# Side-chain swaps in a nanobody against PaaI

The target is the bacterial hydroxyphenylacetyl-CoA thioesterase PaaI.

Target sequence: MTDPHAPDDALATAAGDALYARDRTAHHLGIRLDAIAPGYARMSLTVQEWMLQGHDMCHGGIMFALADTAMAFASNSRGTSHVALNANIDFLRPAFAGETLVAEAREGNRTRRTGMYDVSIVNAAGETVCHFRGRTYGTGAPVIRDETT

Starting nanobody, numbered sequentially along the chain: QVQLQESGGGLVQPGGSLRLSCAASGRIDSFDWLGWFRQAPGKGREFVASIWGDGSTIDYTDSVKGRFTISRDNAKNTMYLQMNNLKPEDTATYYCARRPSFRDSSGGLPEPHWGQGTQVTVSS

Co-folded model of the target and the binder:
Amino acid sequence: MTDPHAPDDALATAAGDALYARDRTAHHLGIRLDAIAPGYARMSLTVQEWMLQGHDMCHGGIMFALADTAMAFASNSRGTSHVALNANIDFLRPAFAGETLVAEAREGNRTRRTGMYDVSIVNAAGETVCHFRGRTYGTGAPVIRDETT
Amino acid sequence: QVQLQESGGGLVQPGGSLRLSCAASGRIDSFDWLGWFRQAPGKGREFVASIWGDGSTIDYTDSVKGRFTISRDNAKNTMYLQMNNLKPEDTATYYCARRPSFRDSSGGLPEPHWGQGTQVTVSS
């Protein structure tokens, strides 16, 4: 049956696929693109042993990278390239090796040139591990590159 | 608010199997988080398994890996927990839970809500 959001969802999927294919950091860290929609992305990561910091918990920088990547995909989901301008994170709960963390990024506000995004990272039990808020700036370039130009 | 109702609990011998169902009174969004928890007498509620509404991410607590399988049937707005090779330590009240999608939240973090529970007893 026809989904009234299908054109925007198809664009989000195409943008996400294009961006993910180029995202060498996401591939190196094992960050997966699980879902994308206009202004929304869900990304996941399984905490590896090498990601542990000196108190045997997942390094906050790894969780920041997961959240930042989720913001990048949510902000680029509309087809226009956005880059990070500012971000803050609260670390609310520790995470440990073997845990799968899931980040959901949601657009809060978008102007022609800027976006505002909230990201929630949850563990397998649905408990919030991190809160992240960031701003993005639109570069004007398309996310999906024209191979024939 | 969507209501959740568990079914399929019962008494079973060690090594046996049960299938729990969690029926929702309304549509479960493909972006929702769905989970099973259990609570043994005198203990806190513990995570058992979870699945995201589109089926993309599935997690289990270590003690049930390889024995339990979570799944969902989108057409029926129902989630399942297939429990094989049951052990006495699996005895508990099992609860299904739903955490609404962050996509549709209006500025706060969504909170999970719970069903009424179904009893599973594994006894020799």
């Amino acid at each position: 049956m026809t989904d009234p959001h299908a054109p925007d969802d198809a664009l989000a999927t195409a943008a996400g696929d294009a961006l993910y294919a180029r995202d060498r950091t996401a591939h190196h860290l094992g960050i997966r693109l699980d879902a994308i929609a206009p202004g929304y992305a869900r990304m996941s990561l399984t905490v590896q042993e090498w990601m542990l910091q000196g108190h045997d918990m997942c390094h906050g920088g790894i969780m920041f990278a997961l959240a930042d990547t989720a913001m990048a995909f949510a902000s680029n989901s509309r087809g226009t390239s956005h880059v990070a301008l500012n971000a803050n994170i609260d670390f609310l709960r520790p995470a440990f090796a073997g845990e799968t963390l899931v980040a959901e990024a949601r657009e809060g506000n978008r102007t022609r040139r800027t976006g505002m995004y909230d990201v929630s990272i949850v563990n397998a039990a649905g408990e919030t591990v991190c809160h992240f808020r960031g701003r993005t700036y639109g570069t004007g370039a398309p996310v999906i590159r024209d191979e024939t130009t | 608010q969507v209501q959740l109702q568990e079914s399929g609990g019962g008494l079973v011998q060690p090594g046996g199997s049960l299938r729990l169902s969690c029926a929702a009174s309304g549509r479960i969004d493909s972006f929702d988080w769905l989970g099973w928890f259990r609570q043994a007498p005198g203990k806190g509620r513990e995570f058992v398994a979870s699945i995201w509404g589109d089926g993309s991410t599935i997690d289990y607590t270590d003690s049930v890996k390889g024995r339990f399988t979570i799944s969902r049937d989108n057409a029926k707005n129902t989630m399942y927990l297939q429990m094989n090779n049951l052990k006495p330590e699996d005895t508990a009240t099992y609860y299904c839970a739903r955490r609404p999608s962050f996509r549709d939240s209006s500025g706060g973090l969504p909170e999970p809500h719970w069903g009424q529970g179904t009893q599973v007893t594994v006894s020799s």

All structures and outcomes here come from comparing computer-predicted interfaces, not from measurement.

## 1. p.Leu109Arg

Binder Leu109, in CDR3, rests against target His131. What does a positive charge do here?

Result: The calculation disfavors the swap, so the starting design remains the parent sequence. The mutant has no reliable pose, perhaps because this patch needs a nonpolar partner.

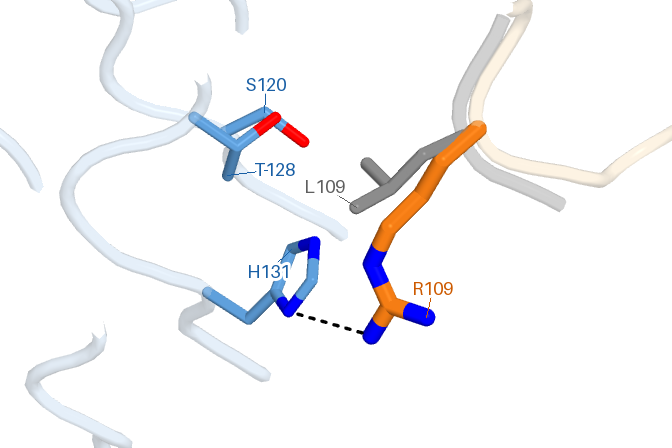
p.Leu109Arg, with the old side chain gray, the new one orange, and target Ser120, Thr128 and His131 blue. Each close-up shows one of several predicted models, with close polar atoms joined by dashes; the discussion ignores those that don't recur across predictions.

## 2. p.Trp52Glu + p.Phe102Lys

Binder Trp52 (CDR2) covers target Arg42, Val102, Glu104 and Val122. Binder Phe102 (CDR3) touches target Glu104, Arg106 and Asp118 through Ser120. How do charged residues compare with these rings?

Result: The pair is predicted to be strongly deleterious and is dropped. No dependable complex emerges. Lost nonpolar packing is a likely cause, though neither swap can be blamed alone.

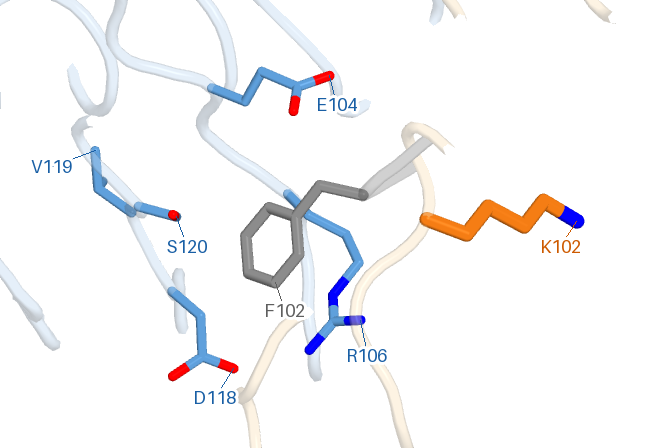
p.Phe102Lys overlaid on the parent pose, near target Glu104, Arg106 and Val119.

## 3. p.Leu109Phe

Binder Leu109 touches only target His131. What happens when it becomes aromatic?

Result: This mutant is predicted to bind more tightly and becomes the parent sequence. The ring keeps His131 and adds target Asp118, Val119 and Ser120, suggesting that a broad, flat group suits these strands. Elsewhere, binder Arg103 gains a salt bridge to target Asp9, while binder Arg99 trades its bridge to target Glu104 for a hydrogen bond to the target's Gly126 backbone.

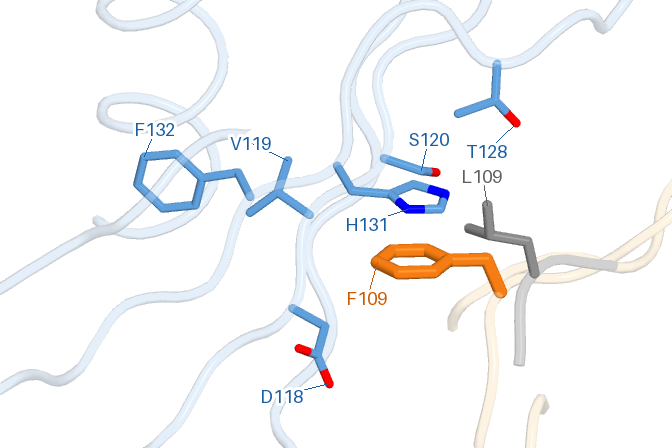
p.Leu109Phe beside target Asp118, Val119, Ser120 and His131.

## 4. p.Arg103Tyr

In CDR3, binder Arg103 pairs with target Asp9 and leans on target Ala37 and Tyr40. How does tyrosine fare?

Result: Weaker binding is predicted, and the parent sequence stands. Tyrosine still meets Ala37 and Tyr40, so the missing salt bridge may account for the cost.

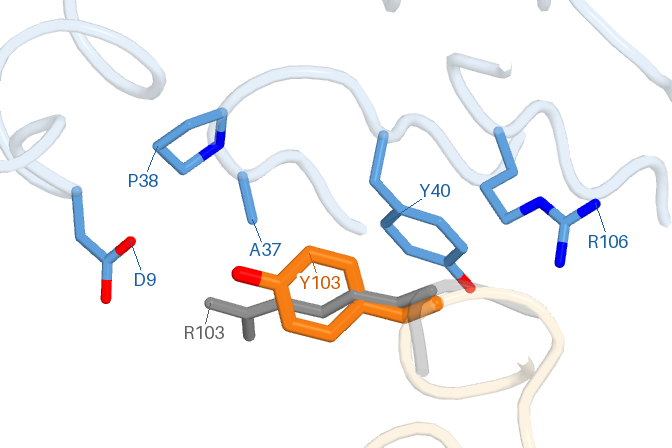
p.Arg103Tyr with target Asp9, Ala37 and Tyr40.

## 5. p.Ile28Thr + p.Phe102Leu

Binder Ile28 (CDR1) makes no lasting contact, while binder Phe102 spans target Glu104, Arg106 and Asp118 through Ser120. What follows from shrinking both?

Result: The calculation favors the pair, and both swaps carry forward. Leucine touches only Glu104 and Arg106, but binder Ser105 and the binder's Gly108 backbone gain hydrogen bonds to target Arg106. A smaller residue may let CDR3 settle better, although this mutant does not separate the swaps.

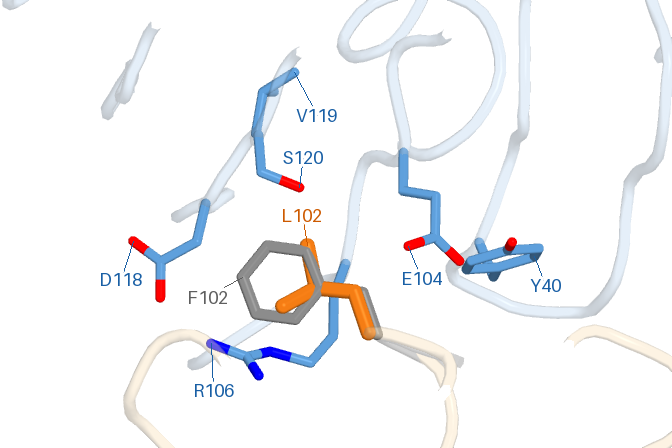
p.Phe102Leu among target Glu104, Arg106, Asp118 and Ser120.

## 6. p.Asp59Glu

Binder Asp59 (CDR2) sits against target Ala124. Does a longer acid matter?

Result: The swap is predicted to be neutral and is not kept. Glutamate retains Ala124 and adds a hydrogen bond to target Thr100, which may merely replace one to water.

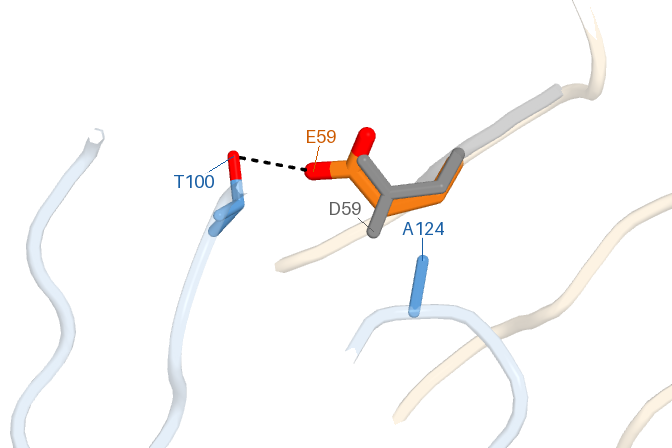
p.Asp59Glu near target Thr100 and Ala124.

## 7. p.Trp52Met

Binder Trp52 lies across target Arg42, Val102, Glu104 and Val122. What does a flexible nonpolar chain do in its place?

Result: The mutant is predicted to bind far more weakly and is discarded. It cannot be placed with confidence, suggesting that the site needs the indole's breadth and rigidity as well as its hydrophobicity.

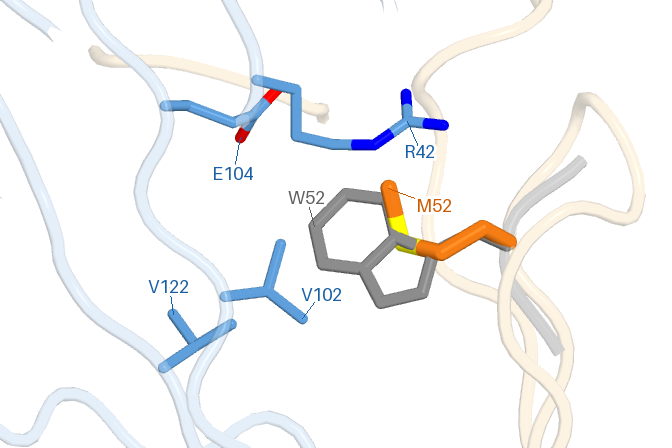
p.Trp52Met overlaid on the parent pose, with target Arg42, Val102, Glu104 and Val122.

## 8. p.Gly107Ile

Binder Gly107 (CDR3) just grazes target Arg106. What comes of adding a branched side chain?

Result: Predicted binding hardly changes, so glycine stays. Isoleucine also only brushes Arg106, so its bulk probably lies mostly outside the interface.

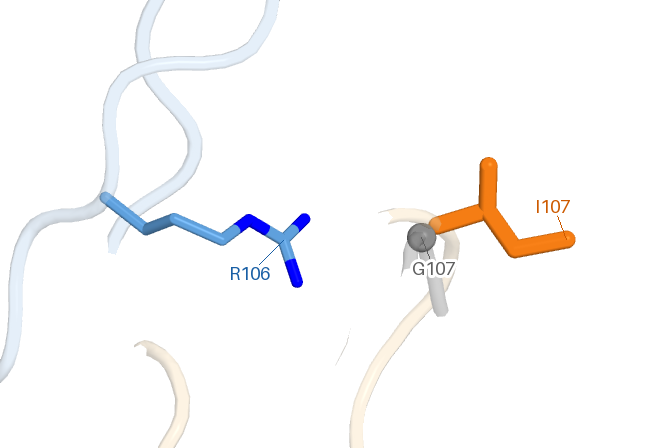
p.Gly107Ile beside target Arg106.

## 9. p.Ser56Asp + p.Ser105Lys

Binder Ser56 (CDR2) hydrogen-bonds to target Arg42, and binder Ser105 (CDR3) to target Arg106. What if both serines become charged?

Result: The calculation is indifferent, and the parent sequence is retained. Binder Asp56 forms a salt bridge with Arg42, but binder Asp54 loses its own. The hydrogen bonds from binder positions 105 and 108 to Arg106 also disappear. Gains and losses may cancel.

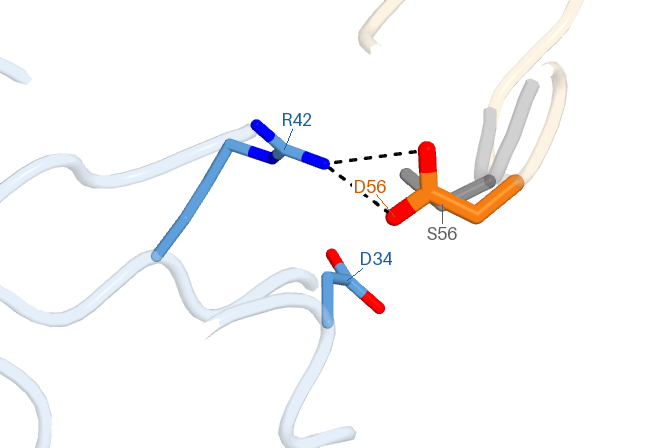
p.Ser56Asp with target Asp34 and Arg42.

## 10. p.Ser101Arg + p.Leu102Gln

In CDR3, binder Ser101 hydrogen-bonds to target Glu104, and binder Leu102 nestles against target Glu104 and Arg106. How do arginine and glutamine compare?

Result: Strongly disfavored by the calculation, the pair is set aside. There is no trustworthy pose to explain why, though crowding at 101 or polarity at 102 could contribute.

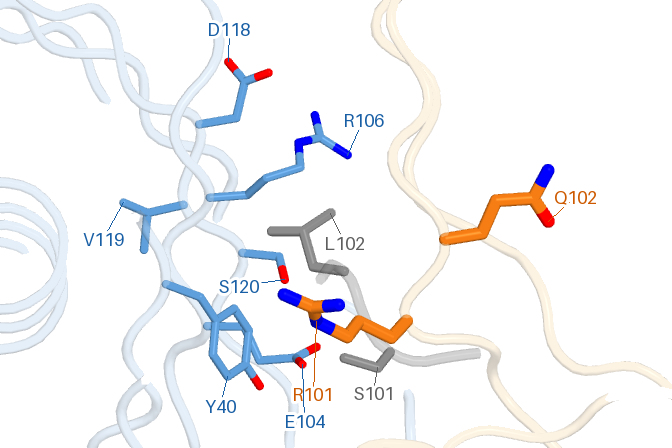
p.Ser101Arg + p.Leu102Gln overlaid on the parent pose, near target Glu104 and Arg106.

## 11. p.Leu102Ser + p.Phe109Ile

Binder Leu102 contacts target Glu104 and Arg106, while binder Phe109 covers target Asp118 through Ser120 and His131. What is the effect of trimming both?

Result: Much weaker binding is predicted, and neither swap is kept. Serine makes backbone hydrogen bonds to both partners but packs only against Glu104, and isoleucine reaches only His131. Binder Ser105 and Gly108 also lose their bonds to Arg106. Together, the swaps probably leave too little surface covered.

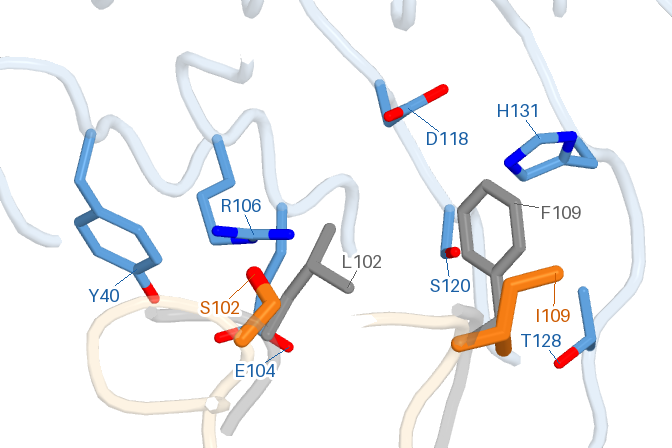
p.Leu102Ser + p.Phe109Ile with target Glu104, Arg106, Asp118 and His131.

## 12. p.Phe31Arg + p.Leu102Arg

Binder Phe31 (CDR1) lies on target Ala35 and Tyr40, and binder Leu102 on target Glu104 and Arg106. How do two arginines fare?

Result: They are predicted to be highly deleterious, leaving the parent sequence unchanged. No convincing pose is found. Lost nonpolar contact or repulsion from target Arg106 may be responsible.

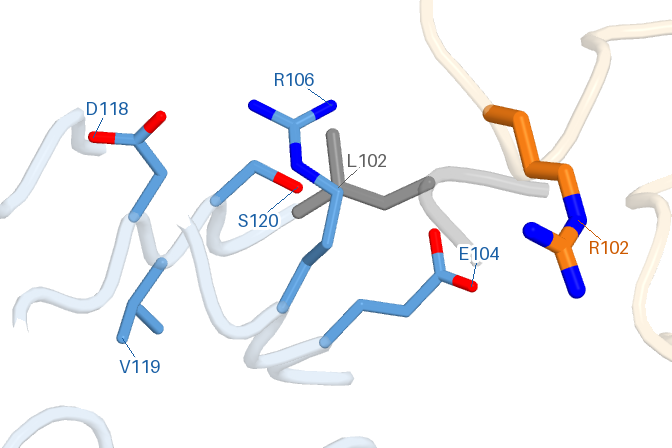
p.Leu102Arg overlaid on the parent pose, near target Glu104, Arg106 and Asp118.

## 13. p.Arg103Tyr + p.Phe109Trp

Binder Arg103 now touches only target Tyr40, and binder Phe109 covers target Asp118 through Ser120 and His131. What do a new ring and a larger ring do together?

Result: The combination is predicted to be beneficial and becomes the parent sequence. Tyrosine adds target Ala37, while tryptophan keeps phenylalanine's partners and may cover them more fully. Unlike in mutant 4, there is no salt bridge to target Asp9 to lose, which could make tyrosine acceptable. Neither swap can be credited alone.

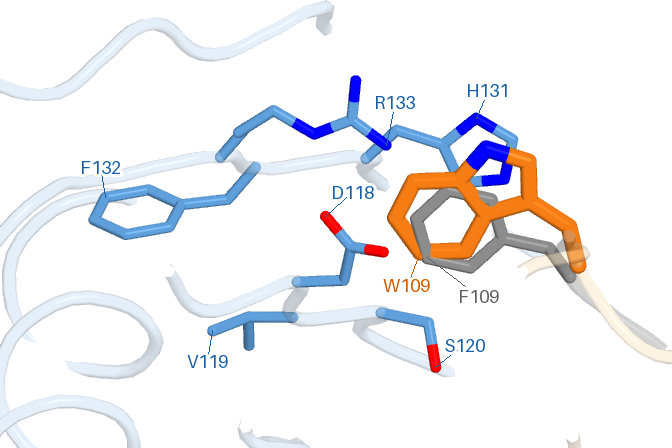
p.Phe109Trp beside target Asp118, Val119, Ser120 and His131.

## 14. p.Leu102Phe

Binder Leu102 currently meets target Glu104, Arg106 and Val119. What happens if the original phenylalanine returns?

Result: The calculation disfavors the reversal, so leucine stays. The ring additionally reaches target Tyr40, Ala105, Asp118 and Ser120, so contacts alone do not explain the outcome. Its bulk may strain the loop, consistent with mutant 5.

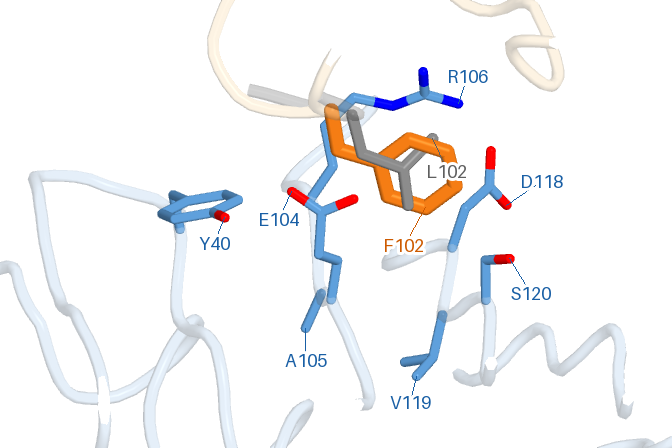
p.Leu102Phe among target Tyr40, Glu104, Ala105, Arg106 and Val119.

## 15. p.Trp52Gln + p.Tyr103Ile

Binder Trp52 covers target Arg42, Val102, Glu104 and Val122, and binder Tyr103 touches target Ala37 and Tyr40. How do nonaromatic replacements perform?

Result: This mutant is predicted to bind far more weakly and is not adopted. It lacks a reliable pose, like the other mutants without binder Trp52. That points to the missing indole, though isoleucine may contribute.

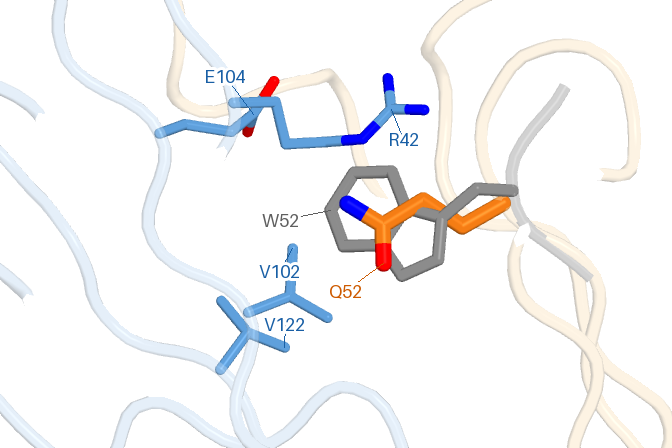
p.Trp52Gln overlaid on the parent pose, with target Arg42, Val102, Glu104 and Val122.

## What the predictions favor

The best design is mutant 13, which carries p.Ile28Thr + p.Phe102Leu + p.Arg103Tyr + p.Phe109Trp. It has a confidently modelled interface and is predicted to bind far more tightly than the starting nanobody.

Final sequence: QVQLQESGGGLVQPGGSLRLSCAASGRTDSFDWLGWFRQAPGKGREFVASIWGDGSTIDYTDSVKGRFTISRDNAKNTMYLQMNNLKPEDTATYYCARRPSLYDSSGGWPEPHWGQGTQVTVSS

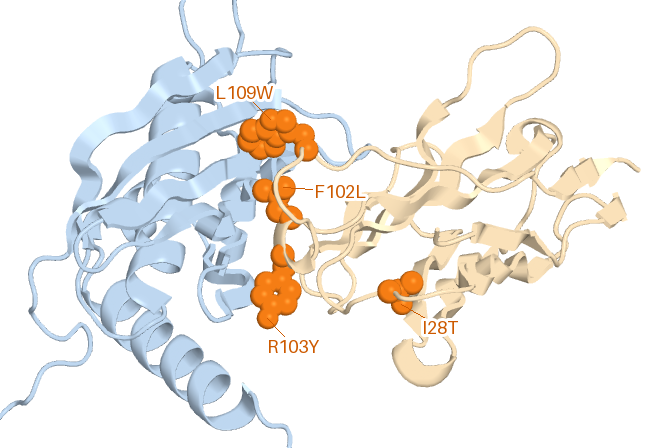
The final complex, with the target pale blue, the binder pale orange and the changed side chains as orange spheres.

The predictions favor nonpolar side chains fitted to the target's strands. Binder position 52 prefers tryptophan over target Val102 and Val122. Position 109 prefers a large aromatic across target Asp118 through Ser120 and His131. At binder position 102, beside target Glu104 and Arg106, leucine outperforms the bulkier phenylalanine. Position 103 depends on context: arginine is favored while it reaches target Asp9, and tyrosine is favored only in combination with binder Trp109.

Around this core, binder Phe31 covers target Ala35 and Tyr40. Binder Trp33, Phe37, Phe47 and Ser50 hold the target loop from Ala124 to Gly126, although these four are untested.

The calculations argue against replacing binder Trp52 or placing arginine at 109. Every mutant with a polar or charged residue at binder position 102 also fares far worse, though each carries a second swap. New polar contacts from positions 56 and 59, or added bulk at 107, bring no predicted gain in the mutants tried.